The target is an HTH cro/C1-type domain-containing protein.

Target sequence: MTNERSTSVWDALFDSPEEAENLRLRAKLMRVLTKMVRCWDLPQKDAARRLHLTQPRLSDLLNGKIDKFSLDALVNILAHTDLEVDFTVKKKSA

Starting nanobody, numbered sequentially along its chain: EVQLVESGGGLVQAGGSLRLSCVASGIELYGHRMAWYRQPPGNERDWVATIYKTKTNYADSVKGRFTVSRDNAKNTLYLQMNSLEPEDTATYYCWDDLYQIWGQGTLVTVSS

The predicted pose of the binder on its target:
């Protein structure tokens, strides 16, 4: 079994496939944002200002409080960075 | 900056019990999909248990014997292992699915 065990080990934890997929995508965006902010190595006040966030909101992001961020919110935060989100939609296997 | 550190492994006789801990720093674990994996000597890493909020799931080989839990106040994930068998011998790893990181692992040896 690989480190990226199939969605089956996680899917049993959710009542709906939409919840599972939404969380997966939010986690990906949150990971990207968190890594970028940490690479900036700015005081939290300055990093928050760059992202157009309050300091408490940035703290929630950096501490991984994923339940506080919708997919829309994460996309909007990315809009204040020099990053561009691009993705491919693929048919699920079998 | 974000770290997972496992502890609690050791040598135990078959039929015995151990509790493993995974302490997180730099993040809050609540709301993350977390898991325990194990790697038997000379083998691939195998899934053991998952936890998301209050929901858990277990591999068939450990169901009924192992219990995963989380203490939010201590930011710690636990694996309670009961009725241990020699086949449970492995290095046990904690996994955070949000950050996709592993801990260093803790060795469990079950002697017959």
């Amino acid at each position: 079994m690989t480190n990226e065990r199939s969605t089956s080990v996680w899917d049993a934890l959710f009542d709906s496939p939409e919840e599972a997929e939404n969380l997966r995508l939010r986690a990906k965006l949150m990971r990207v944002l968190t890594k970028m902010v940490r690479c900036w190595d700015l005081p939290q006040k300055d990093a928050a200002r760059r992202l157009h966030l309050t300091q408490p909101r940035l703290s929630d992001l950096l501490n991984g409080k994923i339940d506080k961020f919708s997919l829309d919110a994460l996309v909007n935060i990315l809009a204040h960075t020099d990053l561009e989100v691009d993705f491919t939609v693929k048919k699920k296997s079998a | 900056e974000v770290q997972l550190v496992e502890s609690g492994g050791g040598l135990v006789q078959a039929g015995g019990s151990l509790r493993l801990s995974c302490v997180a720093s730099g993040i809050e674990l609540y709301g993350h999909r977390m898991a325990w994996y194990r790697q038997p000597p000379g083998n691939e890493r195998d899934w053991v248990a998952t936890i998301y909020k209050t929901k858990t799931n277990y591999a068939d080989s450990v169901k009924g014997r192992f219990t995963v839990s989380r203490d939010n106040a201590k930011n710690t994930l636990y694996l309670q292992m009961n009725s241990l068998e020699p086949e449970d011998t492995a290095t046990y790893y904690c996994w955070d699915d949000l950050y996709q990181i592993w801990g260093q692992g803790t060795l469990v040896t079950v002697s017959s």

Every structure and binding effect described here is a computational prediction, not a measurement.

As long as p.Arg33Thr, p.Tyr52Arg and p.Thr56Lys are included, the binder is predicted to closely track the reference (the best design so far, initially the starting nanobody). Thr33 retains target Trp10 but loses Phe14 and Leu23. Arg52 keeps the tyrosine's contacts and adds a salt bridge to target Glu19, while Lys56 stays peripheral. Gains and losses may cancel.

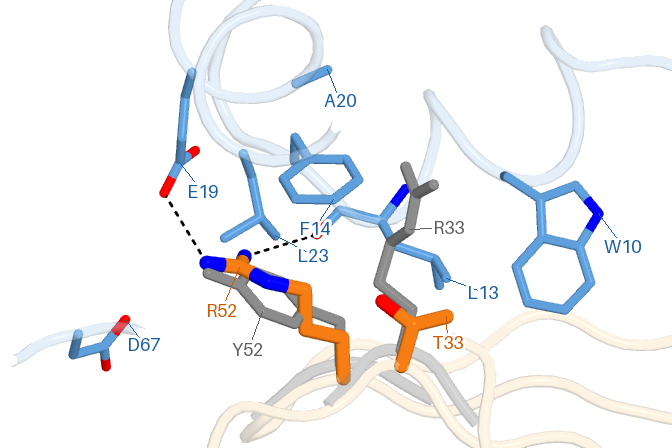
Binder swaps p.Tyr52Arg and p.Arg33Thr near target Trp10, Phe14 and Glu19, with old side chains gray, new ones orange and target residues blue. Only one of the repeated predictions is pictured each time, with dashes for its possible hydrogen bonds; only those that persist from model to model count as bonds in the text.

Our model estimates that p.Ile27Pro, p.Ile51Arg and p.Tyr52Arg together diminish binding. The pose shifts, and Arg52 now pairs with target Asp67, leaving Leu13 and Phe14. Neither Pro27 nor Arg51 makes much contact. Since Arg52 was tolerated before, its companions may be disturbing the binder's loops.

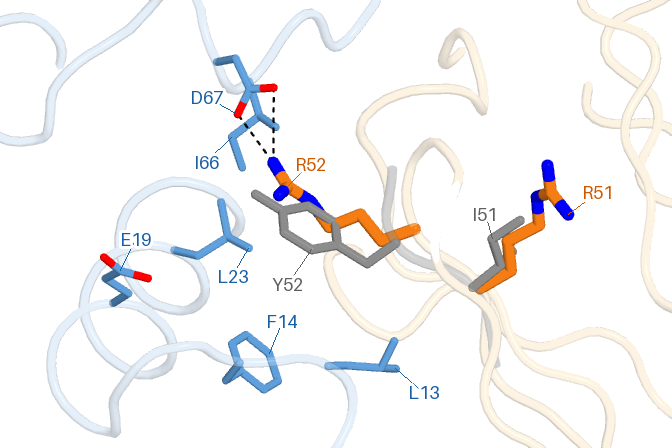
Binder swaps p.Tyr52Arg and p.Ile51Arg, with target Leu13, Phe14, Leu23 and Asp67.

With p.Arg33Tyr, p.Asp97Ile and p.Tyr99Gln in place, the binder appears in prediction to underperform the reference. Originally, Arg33 and Asp97 lie against target Trp10, and Tyr99 hydrogen-bonds to the backbone of target Leu62. The variant has no reliable pose, so the cause remains open.

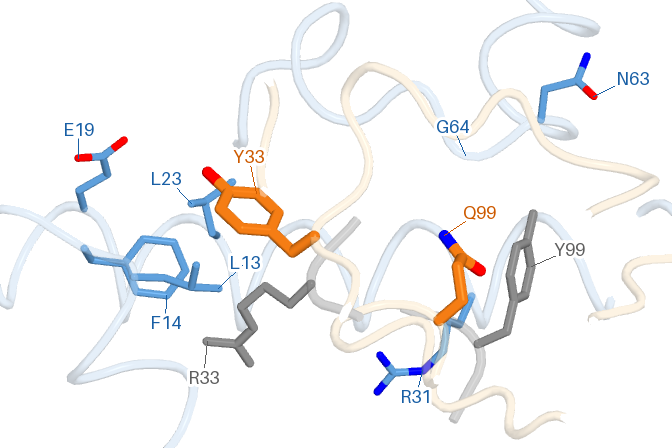
Binder swaps p.Arg33Tyr and p.Tyr99Gln, with target Phe14, Leu23 and Arg31.

As long as it carries p.Gly26Arg, the binder is expected to stay level with the reference. Glycine and arginine alike only graze target Asn63, suggesting that this edge of CDR1 has room to spare.

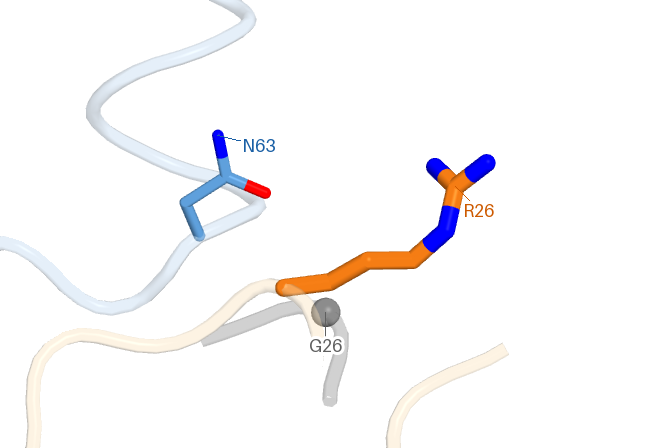
Binder swap p.Gly26Arg beside target Asn63, with the old binder laid onto the new pose.

Our model estimates that p.Tyr52Gln weakens binding. The CDR2 tyrosine covers target Leu13, Phe14 and Leu23, whereas the glutamine variant cannot be placed with confidence. A polar amide may suit this greasy patch poorly.

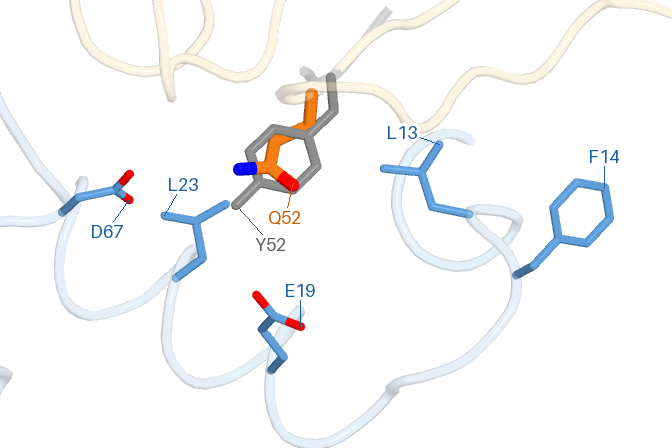
Binder swap p.Tyr52Gln, with target Leu13, Phe14 and Leu23.

With p.Met34Leu, p.Tyr52Gly and p.Tyr99Phe in place, the modelled binder matches the reference. Leu34 remains marginal, and Phe99 keeps target Thr34 and adds Gly64 but lacks the hydroxyl that bonded to Leu62. Gly52 gives up nearly all the tyrosine's contacts, yet binder Arg33 and Thr50 close in on target Leu13, perhaps compensating. A ring at position 52 is evidently dispensable in this setting.

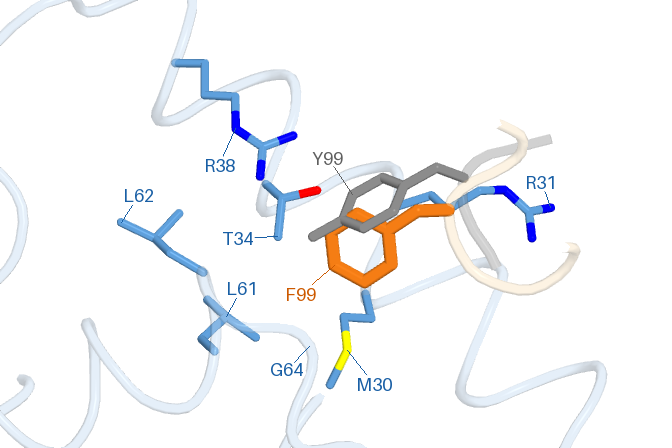
Binder swap p.Tyr99Phe, with target Thr34, Leu62 and Gly64.

As long as p.Tyr30Ser is included, the binder is predicted to keep pace with the reference. The tyrosine only brushes target Asp67 and the serine makes no lasting contact, so probably little is lost.

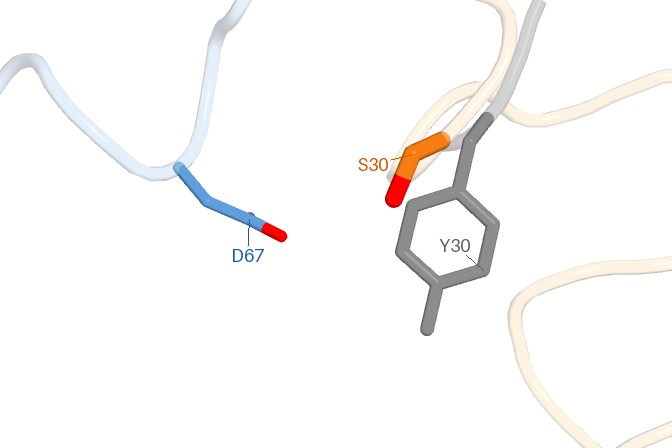
Binder swap p.Tyr30Ser, with target Asp67.

Our model estimates that p.Glu28Asp, p.Asn57Ile and p.Tyr99Met together boost binding, and this variant becomes the reference. Asp28 keeps the backbone hydrogen bond with target Asn63 but drops the salt bridge to Lys65, and Met99 makes only glancing contacts. Ile57 exchanges target Ala12 for the larger Trp10 and Leu13. That hydrophobic packing plausibly drives the gain, though no variant isolates it.

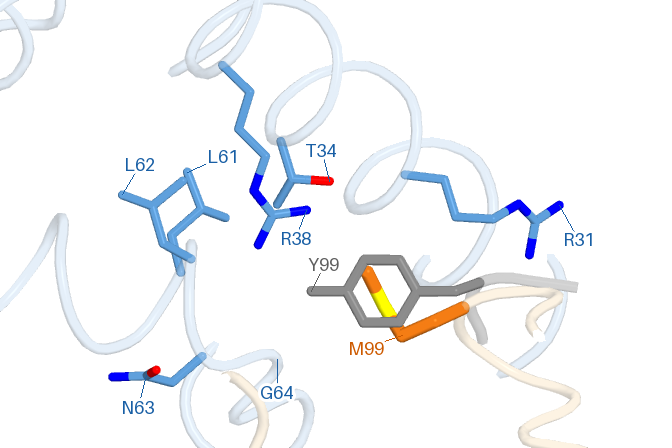
Binder swap p.Tyr99Met, with target Arg31, Thr34 and Arg38.

With p.Tyr52Glu in place, the binder appears in prediction to fall behind the reference. Glutamate retains target Phe14, loses Leu13 and Leu23, and brings its negative charge close to Asp15. Repulsion is a likely cost, and one that glycine would not pay.

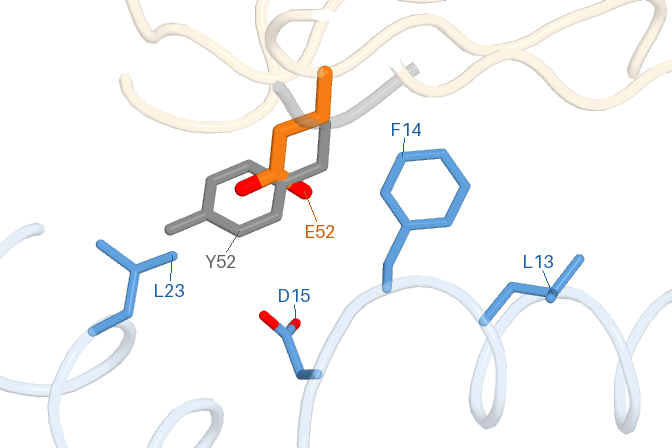
Binder swap p.Tyr52Glu, with target Leu13, Phe14, Asp15 and Leu23.

As long as it carries p.Ile27Val, the binder is expected to track the reference closely. The shorter side chain loosens its contact with target Asn63, which seems to contribute little.

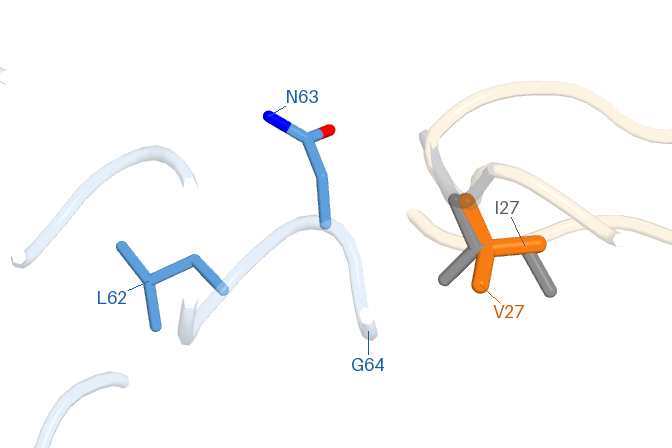
Binder swap p.Ile27Val, with target Asn63 and Gly64.

Our model estimates that p.Gly31Leu sharply diminishes binding. Glycine just skirts target Ile66 and Asp67, whereas leucine presses against Asp67. Meanwhile, binder Asp28 loses its backbone bond with target Asn63 and its contact with Lys65. CDR1 may need glycine's small size or backbone freedom to seat itself.

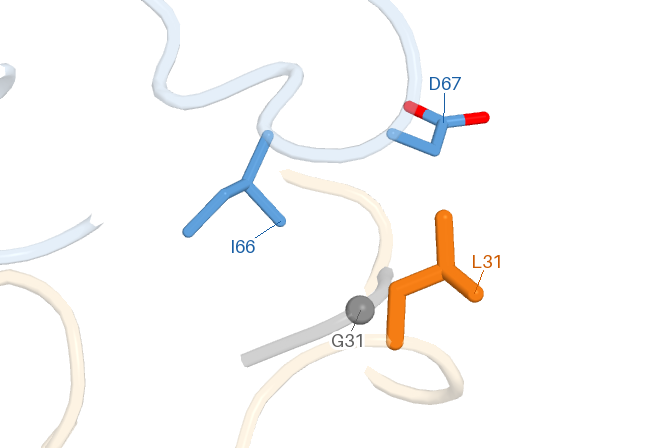
Binder swap p.Gly31Leu, with target Ile66 and Asp67.

With p.Gly26Arg, p.Leu29Ile and p.Met34Val in place, the modelled binder matches the reference. Arg26 again stays at the rim, near target Leu62 and Asn63. Binder positions 29 and 34 make no persistent target contact before or after, consistent with the neutral result.

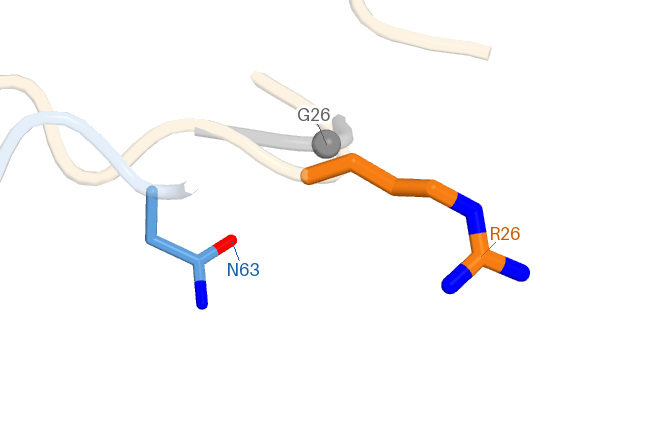
Binder swap p.Gly26Arg, with target Asn63.

As long as p.His32Trp is included, the binder is predicted to remain about even with the reference. Histidine hydrogen-bonds to the backbone of target Gly64, while tryptophan instead spreads across Phe14, Leu23, Arg24, Ala27 and Ile66. Losing that bond, along with several binder contacts to target Trp10, may offset the broader packing.

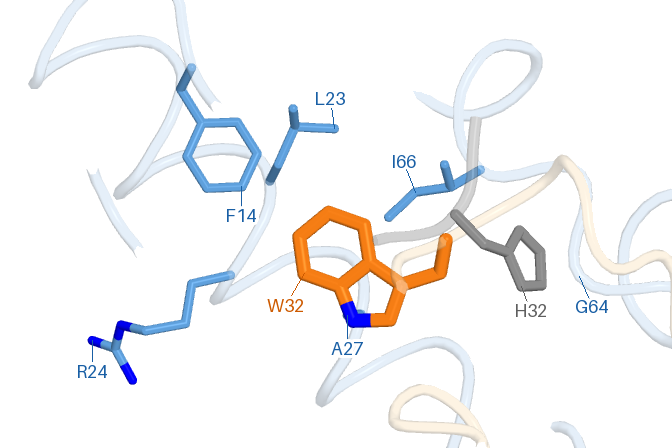
Binder swap p.His32Trp, with target Phe14, Leu23, Ala27, Gly64 and Ile66.

Our model estimates that p.Gly31Pro, p.Thr50Ser and p.Lys55Arg together reduce binding. Arg55 preserves the salt bridge to target Asp15 and adds a bond to the Phe14 backbone. Ser50, however, loses threonine's hydrogen bond and packing with target Trp10, and Pro31 puts a rigid ring against target Ile66 and Asp67. Either could account for the decline.

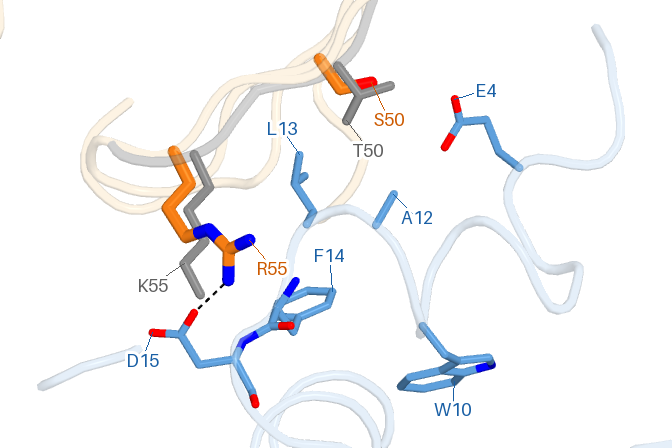
Binder swaps p.Lys55Arg and p.Thr50Ser, with target Trp10, Leu13, Phe14 and Asp15.

With p.Arg33Pro in place, the binder appears in prediction to outbind the reference, and the swap is carried forward. Like arginine, proline contacts target Trp10 and Leu13, but it trades Phe14 for Leu23, which binder Leu98 now also reaches. A compact, uncharged ring probably suits this hydrophobic surface better and may stiffen the end of CDR1.

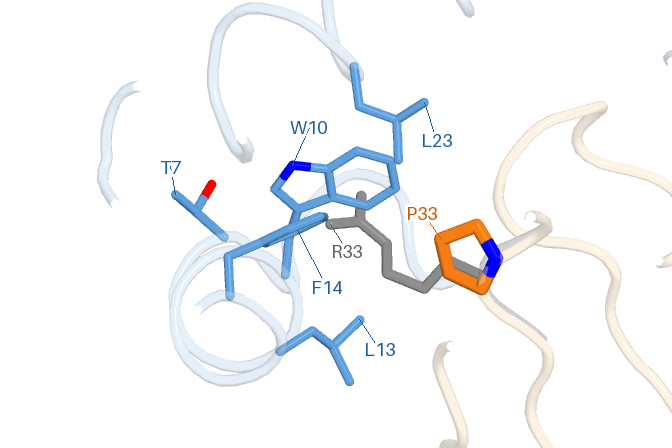
Binder swap p.Arg33Pro, with target Trp10, Leu13, Phe14 and Leu23.

As long as it carries p.Tyr30His, p.Asp97Trp and p.Leu98Gln, the binder is expected to underperform the reference. His30 stays clear of the target. Trp97 extends from target Trp10 to Phe14, Leu23, Arg24 and Ala27, while Gln98 gives up Leu23 and Ala27 and bonds to the Gly64 backbone. The tryptophan may be a poor substitute for leucine's fit, although the swaps cannot be separated.

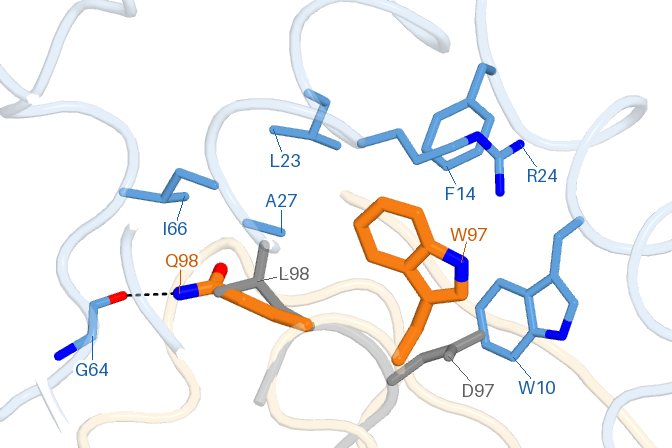
Binder swaps p.Leu98Gln and p.Asp97Trp, with target Trp10, Leu23, Ala27 and Gly64.

Our model estimates that p.Asp28Gln, p.Tyr30Gln and p.Leu98Tyr together greatly weaken binding. The pose shifts, and Tyr98 leaves target Leu23 and Ala27 to hydrogen-bond with Met30, Thr34 and Leu61. Gln28 loses target Lys65, Gln30 remains peripheral, and binder His32 switches its bond from target Gly64 to Asn63. The new bonds apparently fail to repay the disrupted fit.

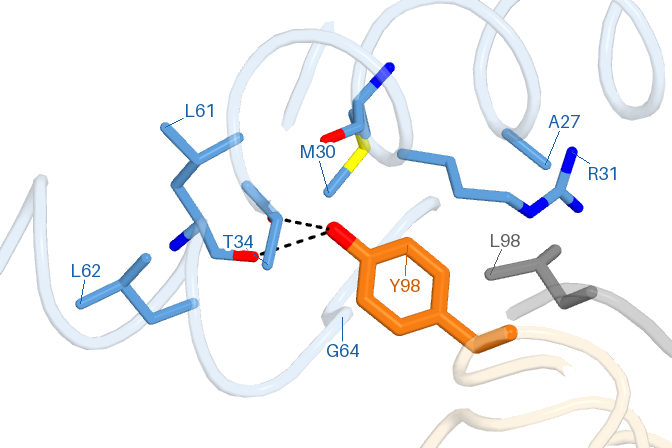
Binder swap p.Leu98Tyr, with target Ala27, Met30, Thr34 and Leu61.

With p.Thr50Phe, p.Asp97Asn and p.Leu98Ile in place, the modelled binder outbinds the reference and replaces it. Where Thr50 met only target Leu13, Phe50 also covers Val9 and Trp10. Asn97 stays against target Trp10 without a charge, and Ile98 preserves leucine's contacts. The added aromatic packing is an attractive explanation, but the gain belongs to the three swaps jointly.

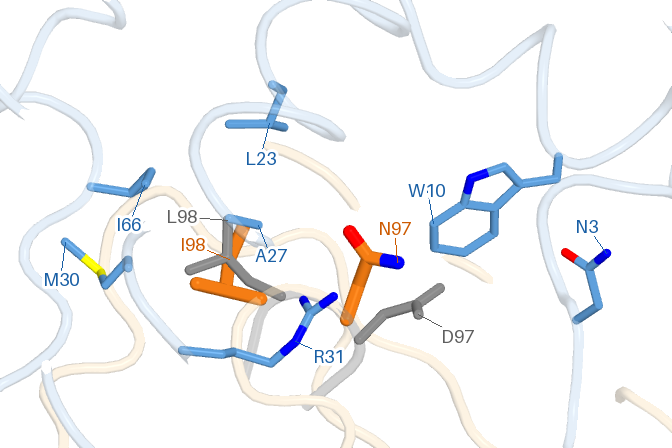
Binder swaps p.Leu98Ile and p.Asp97Asn, with target Trp10, Leu23, Ala27 and Arg31.

This variant is the best overall, with a confidently modelled interface and far better predicted binding than the start. It combines p.Glu28Asp, p.Arg33Pro, p.Thr50Phe, p.Asn57Ile, p.Asp97Asn, p.Leu98Ile and p.Tyr99Met.

Final sequence: EVQLVESGGGLVQAGGSLRLSCVASGIDLYGHPMAWYRQPPGNERDWVAFIYKTKTIYADSVKGRFTVSRDNAKNTLYLQMNSLEPEDTATYYCWDNIMQIWGQGTLVTVSS

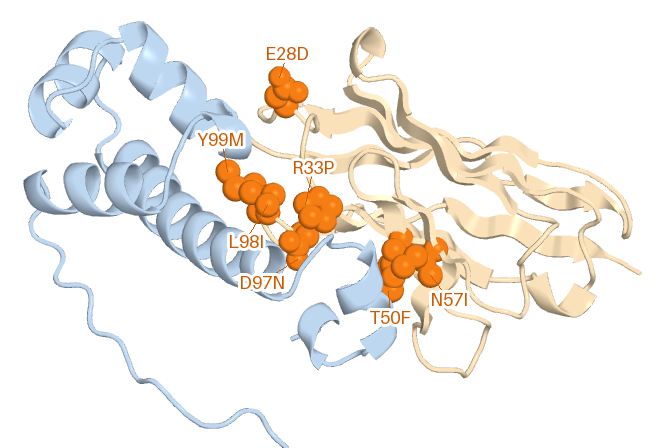
The final complex, with the target pale blue, the binder pale orange and side chains that differ from the start as orange spheres.

The predictions chiefly favor nonpolar cover for target Val9, Trp10, Leu13, Phe14 and Leu23. The binder supplies it through compact Pro33, aromatic Phe50 and aliphatic Ile57, supported by Trp47, Tyr52 and Trp95. Of the retained swaps, only Pro33 shows its benefit alone. In CDR3, the predictions favor a small polar residue at 97 and leucine or isoleucine at 98, which fits against target Leu23, Ala27 and Ile66 while its backbone bonds to Arg31.

Around this core, the favored designs keep binder Gly31, the backbone bond from binder position 28 to target Asn63, and a positive side chain at 55 facing target Asp15. Binder positions 26, 30 and 32 accept the single swaps tried, and 99 tolerates tyrosine, phenylalanine or methionine in the combinations tested. The predictions disfavor leucine at 31 and glutamate or glutamine at 52 and, less certainly, proline at 31 and glutamine or tyrosine at 98. Extra contacts do not reliably improve predicted binding when they come at the expense of the existing fit.